Point mutations in a minibinder against the HicA toxin

The target was the HicA toxin of a toxin-antitoxin system from Micrococcales.

Target sequence: MIQIDKDLKKLRTALEKQDARIIEKKSGWMVYPPDRNGTPVMIHLTTSDHRAMKNARSLLRKAGFDV

Starting binder sequence: SARRRLRILARVIEEAGREPGLDELLEDARDYVAVLREYERRGLLTSAMVDSAAMSLENGAPPLRAVRREFERRLRREERRAAAQ

The predicted pose of the binder on its target:
């Protein structure tokens, strides 16, 4: 619980420092990169699985984020 | 093509949403498809965007992983049909 919440807070902070626009959804975030042609990425936040966090970071890296 | 990929993904999600209990789990996936349809309308859609949307389902509940697998299965079938032409 506490560690996953800290990980999500760190991730959000990193995305915001990189000028991401984050839209909260029912079970996660839709993340828009600052480049209009960049890939929008949805992250599902309803699981506390470390694998899910690893996959989310992989998708964000593919969209150009340093996370 | 990116358009064909998106239509396959949208269809798989639509059909899965007809199952009791999956409709609510797929709400965010439908939103993602709606975002990508807007990108398509503006001429910005890429195959990578559709693949990213399909891969985001791996982070979801187990039924959502099955939706991603069905997308991949249909995409491979479409590719085989194109190769046989």
């Amino acid at each position: 619980m506490i560690q996953i919440d800290k990980d999500l807070k760190k991730l959000r902070t990193a995305l915001e420092k990189q000028d991401a626009r984050i839209i909260e959804k029912k079970s996660g975030w839709m993340v828009y990169p600052p480049d209009r042609n960049g890939t929008p990425v949805m992250i599902h936040l309803t699981t506390s699985d470390h694998r899910a966090m690893k996959n989310a970071r992989s998708l964000l890296r593919k969209a150009g984020f340093d996370v | 093509s990116a358009r064909r990929r998106l239509r396959i993904l949208a269809r798989v999600i639509e059909e899965a949403g007809r199952e009791p209990g999956l409709d609510e789990l797929l709400e965010d996936a439908r939103d993602y498809v709606a975002v990508l349809r807007e990108y398509e309308r503006r001429g910005l859609l890429t195959s990578a965007m559709v693949d990213s949307a399909a891969m985001s389902l791996e982070n979801g509940a187990p039924p959502l992983r099955a939706v991603r697998r069905e997308f991949e299965r249909r995409l491979r079938r479409e590719e085989r049909r194109a190769a046989a032409q």

All structures and binding effects described here were inferred by computation, and none was measured.

1. Mutating binder Tyr32 to Met sent computed binding sharply down, so the starting design remained the current lead. From helix 2, the tyrosine had rested against target Met30, Pro40, Val41 and Met42 and hydrogen bonded to the backbone of Pro40 and Met42. The mutant could not be placed reliably on the target. Methionine has neither a ring nor a hydroxyl, and either loss may have mattered.

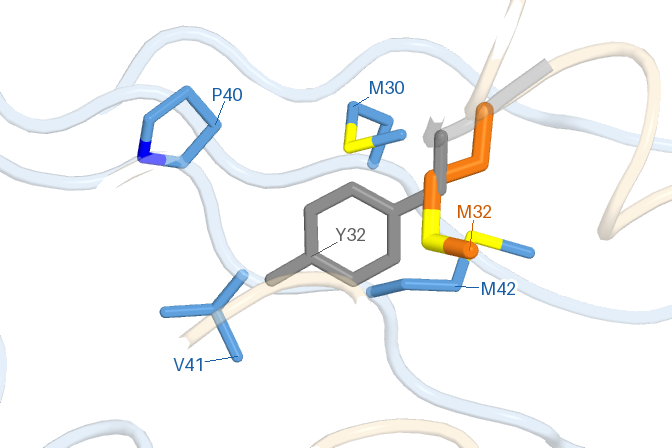
Binder Tyr32 to Met, with the old side chain in gray, the new one in orange, and target Met30, Pro40, Val41 and Met42 in blue. Only one of the repeated predictions is pictured each time, with dashes for its possible hydrogen bonds; only those that persist from model to model count as bonds in the text.

2. With Asn59 to Phe in helix 3, the binder was predicted to bind more tightly, and this mutant became the current lead. The asparagine had touched target His44 and Ala52 and hydrogen bonded to Asn55 and the Ala52 backbone. The phenylalanine lay against target Asn55 and Leu59 instead. Binder Ser56 gained hydrogen bonds to target His44 and the Met42 backbone, while binder Tyr32 lost its bond to that backbone. Binder Arg65 also no longer sat near the like-charged target Arg51. Both the hydrophobic packing and these rearrangements could have contributed.

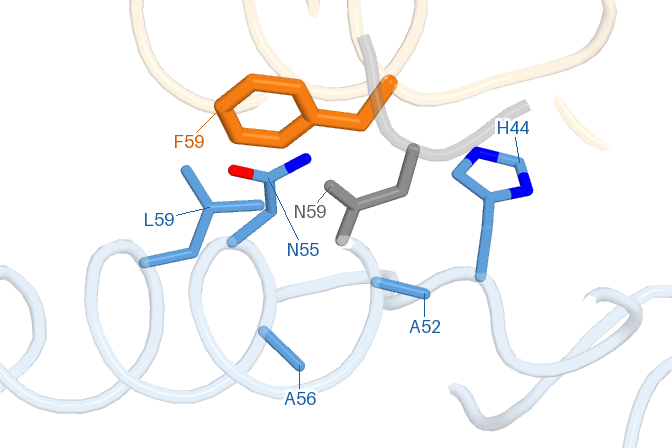
Binder Asn59 to Phe, with target His44, Ala52, Asn55, Ala56 and Leu59.

3. The predicted effect of Met49 to Tyr, also in binder helix 3, was strongly negative. The methionine had nestled against Thr39 and Pro40 in a target loop, and the mutant had no dependable binding mode. A rigid ring may have been unable to follow a surface that suited a flexible chain.

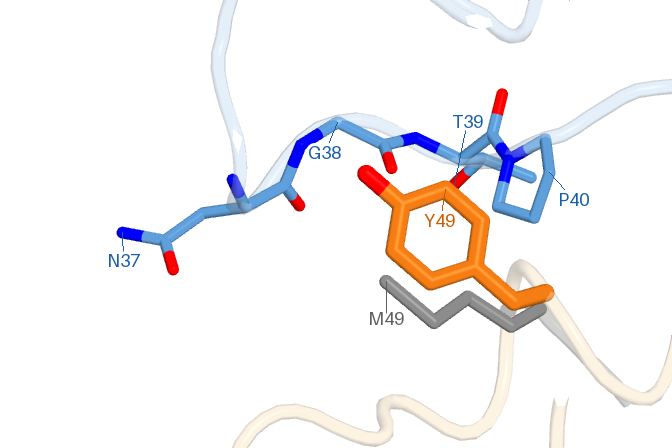
Binder Met49 to Tyr, laid onto the earlier design's pose, with target Asn37, Gly38, Thr39 and Pro40.

4. Binder Tyr32 to Leu underperformed the current lead in silico by a wide margin, and its position on the target was uncertain. Leucine kept the site hydrophobic, but its side chain could not hydrogen bond to the target Pro40 backbone and probably covered less of the surrounding patch.

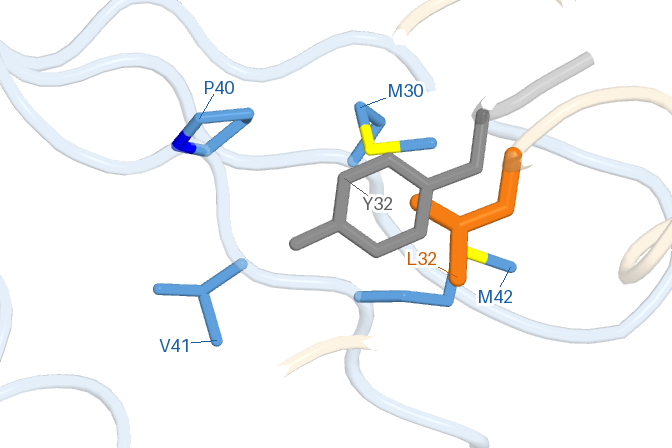
Binder Tyr32 to Leu beside target Met30, Pro40, Val41 and Met42.

5. Changing Asp28 to Val in binder helix 2 gave a mutant predicted to bind much more weakly. The aspartate had hydrogen bonded to the side chain and backbone of target Ser27 while touching Met42. No convincing complex emerged with valine, plausibly because it offered that loop no polar group and is not especially comfortable in a helix.

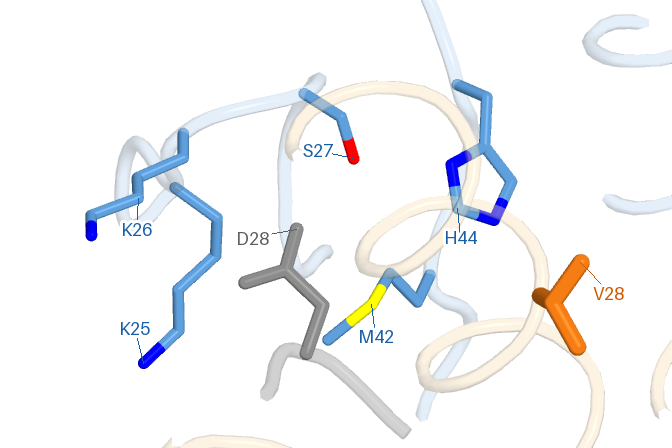
Binder Asp28 to Val, laid onto the earlier design's pose, with target Lys25, Lys26, Ser27, Met42 and His44.

6. Computed binding fell steeply with Ser52 to Glu in binder helix 3. The serine had only grazed target Thr39, Pro40, Val41 and Leu59, yet the mutant had no well-defined placement. A likely reading is that this spot had little room for a long, charged side chain. Light contact does not necessarily make a position free to change.

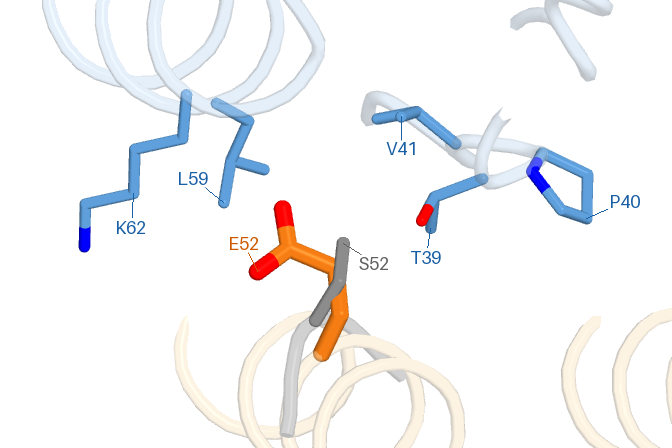
Binder Ser52 to Glu, with target Thr39, Pro40, Val41, Leu59 and Lys62.

7. Binder Tyr32 to Val had a large negative predicted effect and left the binding mode unresolved. Valine was probably too short to span the target surface formed by Met30 and Pro40 through Met42. Like methionine and leucine, it also lacked the tyrosine's hydroxyl.

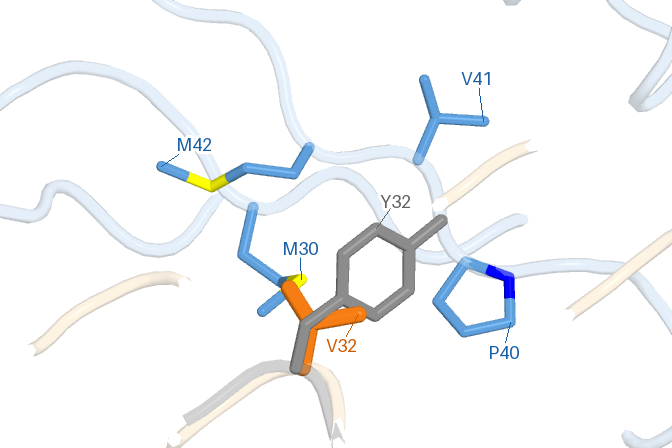
Binder Tyr32 to Val, shown with target Met30, Pro40, Val41 and Met42.

8. The Ala29 to Phe mutant, altered in binder helix 2, outperformed the current lead in silico and replaced it, carrying Phe59 along. Alanine had made no consistent contact, whereas the ring reached target Met42 and His44. Binder Asp28 traded its hydrogen bonds with target Ser27 for one to the Lys26 backbone, and binder Leu36 lost contact with target Pro40. The newly covered surface apparently outweighed what was given up.

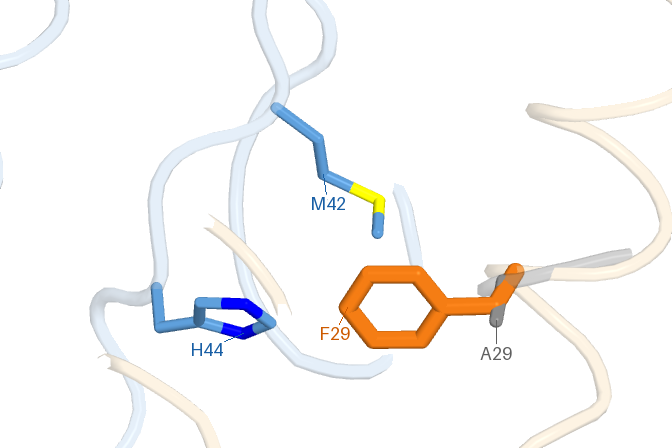
Binder Ala29 to Phe, with target Met42 and His44.

9. After mutation of Ser56 to Arg in helix 3, the binder was predicted to bind far more weakly. The serine side chain had hydrogen bonded to the target Met42 backbone and to His44, which its backbone also engaged. The mutant could not be positioned with any certainty, suggesting that arginine was too bulky for such a close approach.

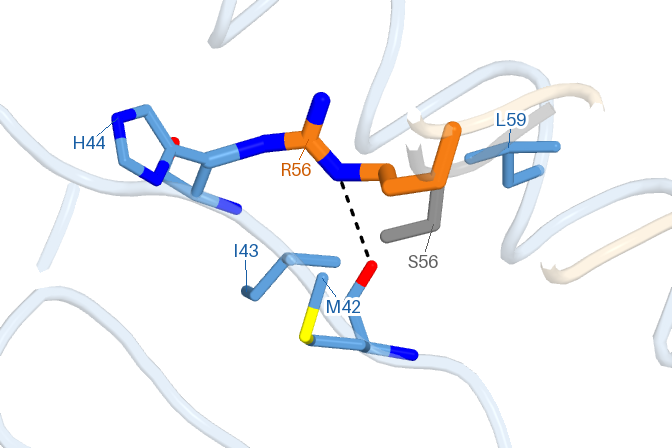
Binder Ser56 to Arg beside target Met42, Ile43, His44 and Leu59.

10. Binder Phe59 to Arg drove computed binding far down. The arginine still lay along target Asn55 and Leu59, but it brought a positive charge near target Lys62. That repulsion, together with a poorer hydrophobic match for the leucine, could account for the drop.

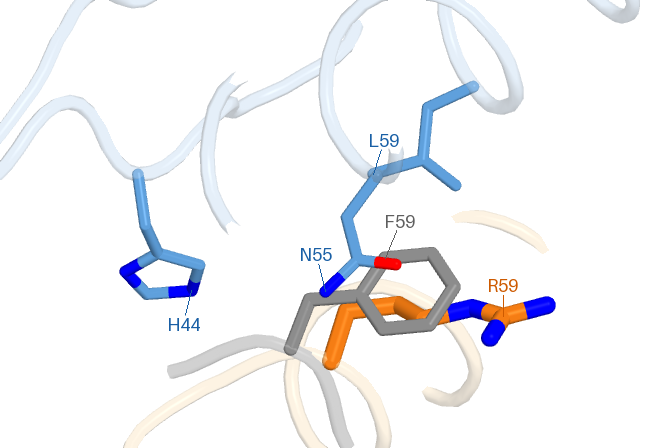
Binder Phe59 to Arg, with target His44, Asn55 and Leu59.

11. In silico, binder Ser56 to Asp underperformed badly, yielding no trustworthy complex. Aspartate is much smaller than arginine, but its carboxylate cannot donate a hydrogen bond as a hydroxyl can, and burying it against target Met42 and His44 would probably be costly. Both replacements added size and charge, so those effects could not be separated.

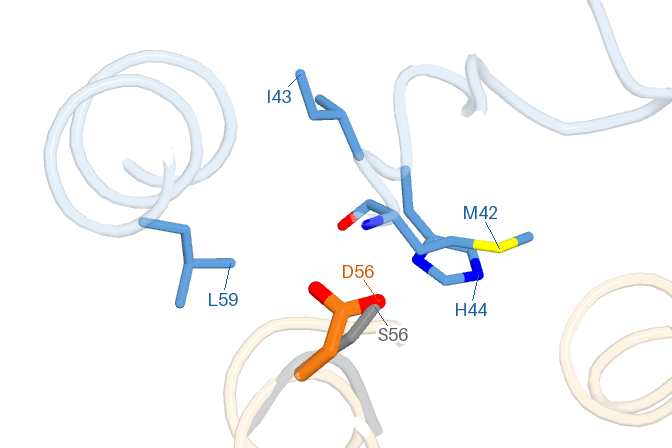
Binder Ser56 to Asp, with target Met42, Ile43, His44 and Leu59.

12. For Asp31 to Thr in binder helix 2, the predicted effect was negative, though less severe than the preceding losses. The aspartate had formed a salt bridge with target Lys25, which the neutral threonine hardly reached. This suggested that the charge pair made a useful contribution.

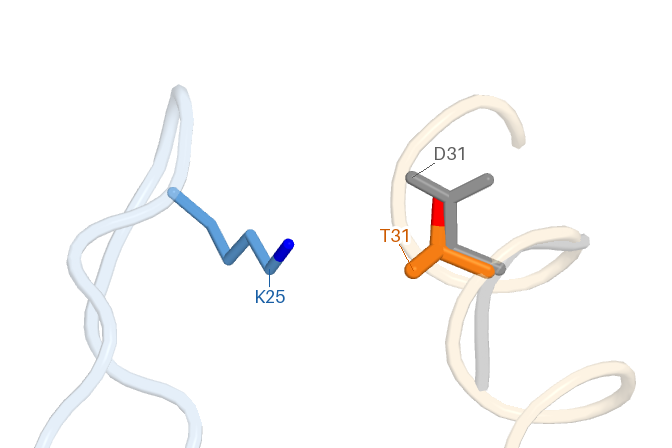
Binder Asp31 to Thr, shown with target Lys25.

13. The mutant with Gly60 to Arg, in the binder loop after helix 3, was predicted to bind much more weakly. Glycine had only brushed target His44. Arginine leaned on target Asn55 and hydrogen bonded to it, but the binder shifted. Binder Glu24 gained packing with target Lys26, and binder Asp28 regained its bonds to target Ser27. Meanwhile, binder Met49 left target Thr39 and Pro40, and binder Met55 left target Leu59. The new, mostly polar contacts seemingly could not repay the lost methionine packing.

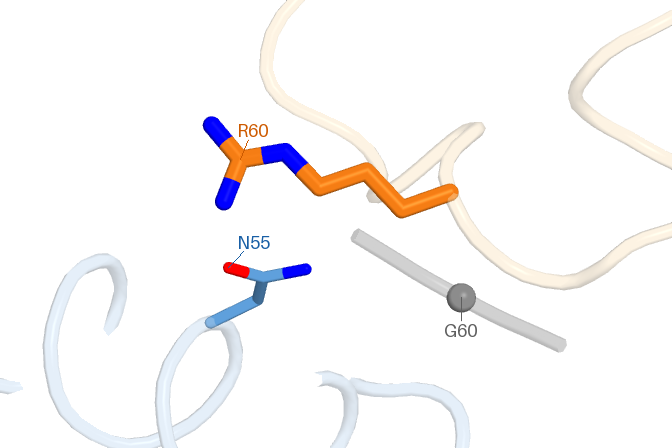
Binder Gly60 to Arg near target Asn55, with the old binder laid onto the new pose.

14. Computed binding was essentially unchanged by Glu24 to Leu in binder helix 2, and the mutation was not kept. In the current lead, the glutamate formed a salt bridge with target Lys26, whereas leucine found no lasting contact. That bridge appeared dispensable, perhaps because binder Glu27 could pair with the same lysine.

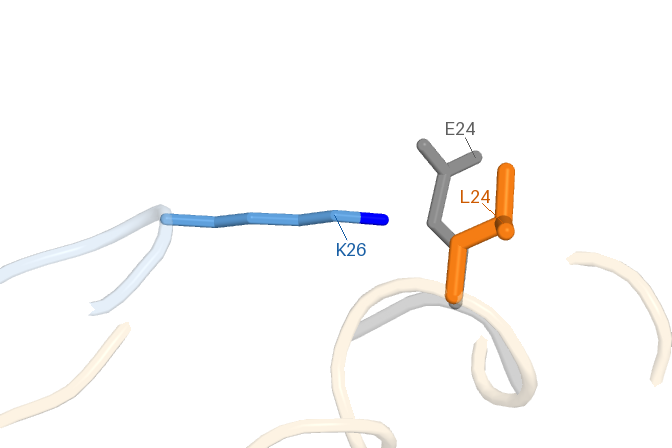
Binder Glu24 to Leu, with target Lys26.

15. Binder Asp28 to Pro had a strongly negative predicted effect. Proline still touched target Met42 but lost the hydrogen bond to the Lys26 backbone. The salt bridges from binder Glu24 and Asp31 to target Lys26 and Lys25 also disappeared, as did the bond from the binder Ser56 backbone to target His44, although binder Val35 gained contact with target Met30. Like valine, proline removed a polar group, and it may also have distorted helix 2.

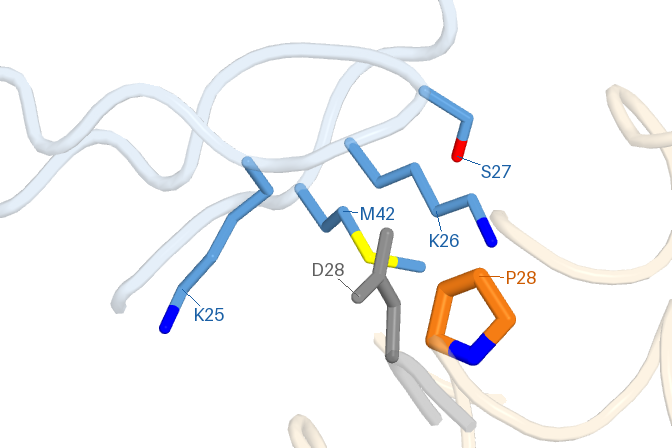
Binder Asp28 to Pro beside target Lys25, Lys26, Ser27 and Met42.

16. With binder Tyr32 to Ile, computed binding dropped heavily, and no reliable arrangement on the target was found. Isoleucine thus behaved like methionine, leucine and valine. Hydrophobicity alone seemed insufficient around target Pro40, though none of these mutants distinguished the value of the ring from that of the hydroxyl.

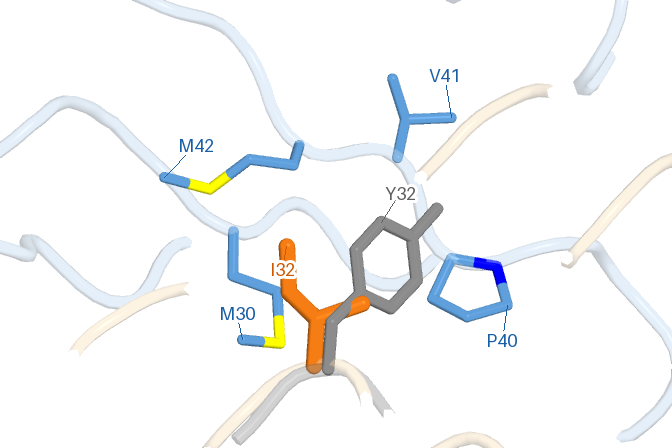
Binder Tyr32 to Ile, with target Met30, Pro40, Val41 and Met42.

17. Binder Phe59 to Thr greatly underperformed the current lead in silico. Threonine touched target Asn55 and Ala56 and hydrogen bonded to the His44 backbone, but did not reach Leu59. Hydrogen bonds also appeared from binder Asp28 to target Ser27 and from the binder Glu58 backbone to target Asn55. However, binder Met55 lost its packing with target Leu59, binder Ser56 its bond to the target Met42 backbone, and binder Glu24 its salt bridge. Uncovering the leucine was plausibly part of the cost.

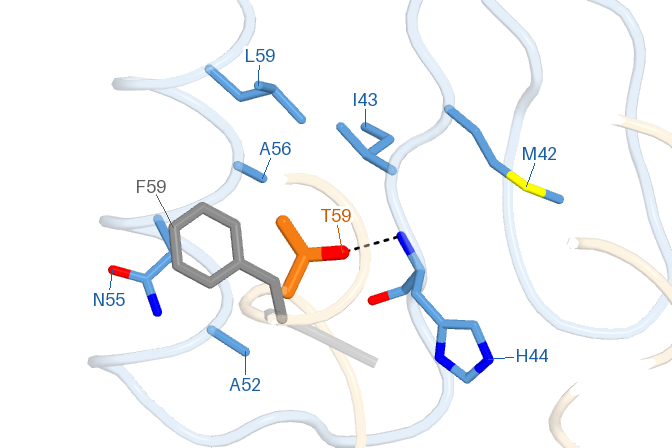
Binder Phe59 to Thr, with target residues including His44, Asn55, Ala56 and Leu59.

18. Changing binder Phe59 to Glu gave a mutant predicted to bind far more weakly. Glutamate touched and hydrogen bonded to target Asn55, and binder Asp28 recovered its bonds to target Ser27, but position 59 no longer contacted target Leu59. Since asparagine, arginine, threonine and glutamate all fared worse than phenylalanine, the site appeared to prefer a large nonpolar side chain.

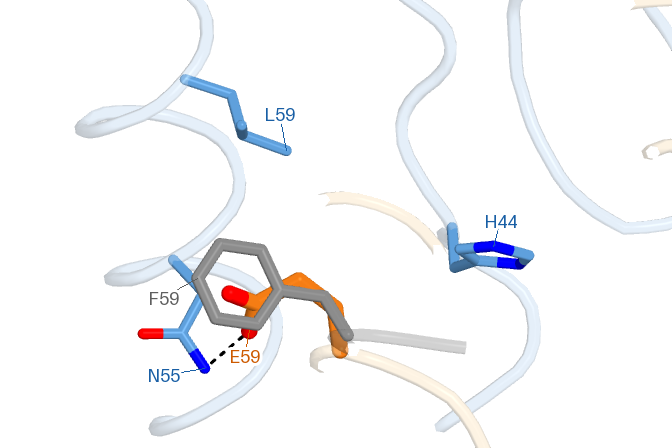
Binder Phe59 to Glu beside target His44, Asn55 and Leu59.

19. Computed binding went up with Tyr39 to Leu in binder helix 2, and this mutant became the current lead. Both side chains sat against target Pro40, so the contacts did not explain the gain. Leucine's greater preference for helices was one possible reason.

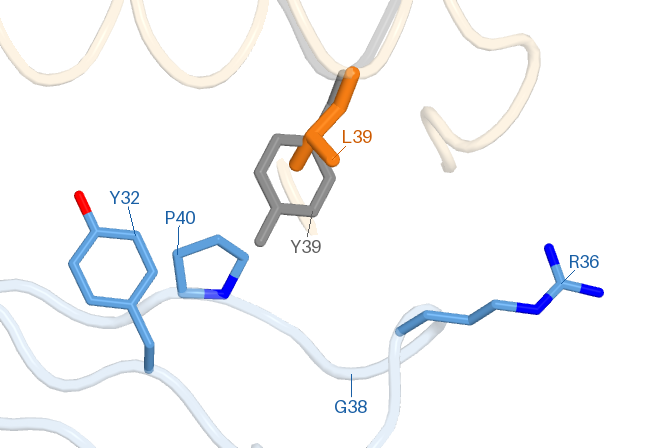
Binder Tyr39 to Leu, with the target's Tyr32, Arg36, Gly38 and Pro40.

The best design overall combined Ala29 to Phe, Tyr39 to Leu and Asn59 to Phe. It was predicted to bind much more tightly than the starting design, and its interface was modelled with confidence.

Final binder sequence: SARRRLRILARVIEEAGREPGLDELLEDFRDYVAVLRELERRGLLTSAMVDSAAMSLEFGAPPLRAVRREFERRLRREERRAAAQ

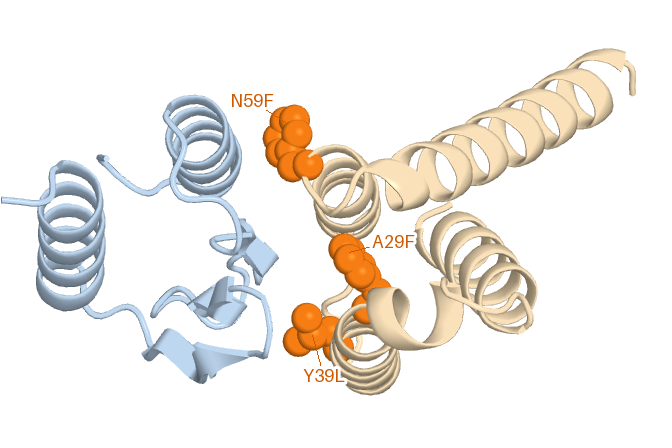
The whole final complex, with the target in pale blue, the binder in pale orange, and side chains that differ from the start as orange spheres.

Taken together, the predictions favored a binder that used helices 2 and 3 to cover the target from Pro40 to His44, along with Leu59. Binder Tyr32 was central, supplying both broad packing and a hydrogen bond to the target backbone. Phenylalanine was favored at binder position 29, against target Met42 and His44, and at position 59, against target Asn55 and Leu59. Leucine was preferred to tyrosine at binder position 39. It joined binder Val35 and Met49 around target Pro40, while binder Met55 helped cover target Leu59.

Among the binder's polar residues, the predictions favored small, neutral serines at 52 and 56, Asp28 for hydrogen bonding to the target's Lys26 and Ser27 loop, and Asp31 opposite target Lys25. Binder Glu27 paired with target Lys26 but was never varied, and binder Glu24 tolerated leucine.

The binder changes to avoid, according to the predictions, were aliphatic replacements at 32, larger charged residues at 52 and 56, polar or charged residues at 59, valine or proline at 28, threonine at 31, tyrosine at 49 and arginine at 60. Mutants that gained hydrogen bonds while giving up hydrophobic contact with target Leu59 were consistently predicted to bind more weakly.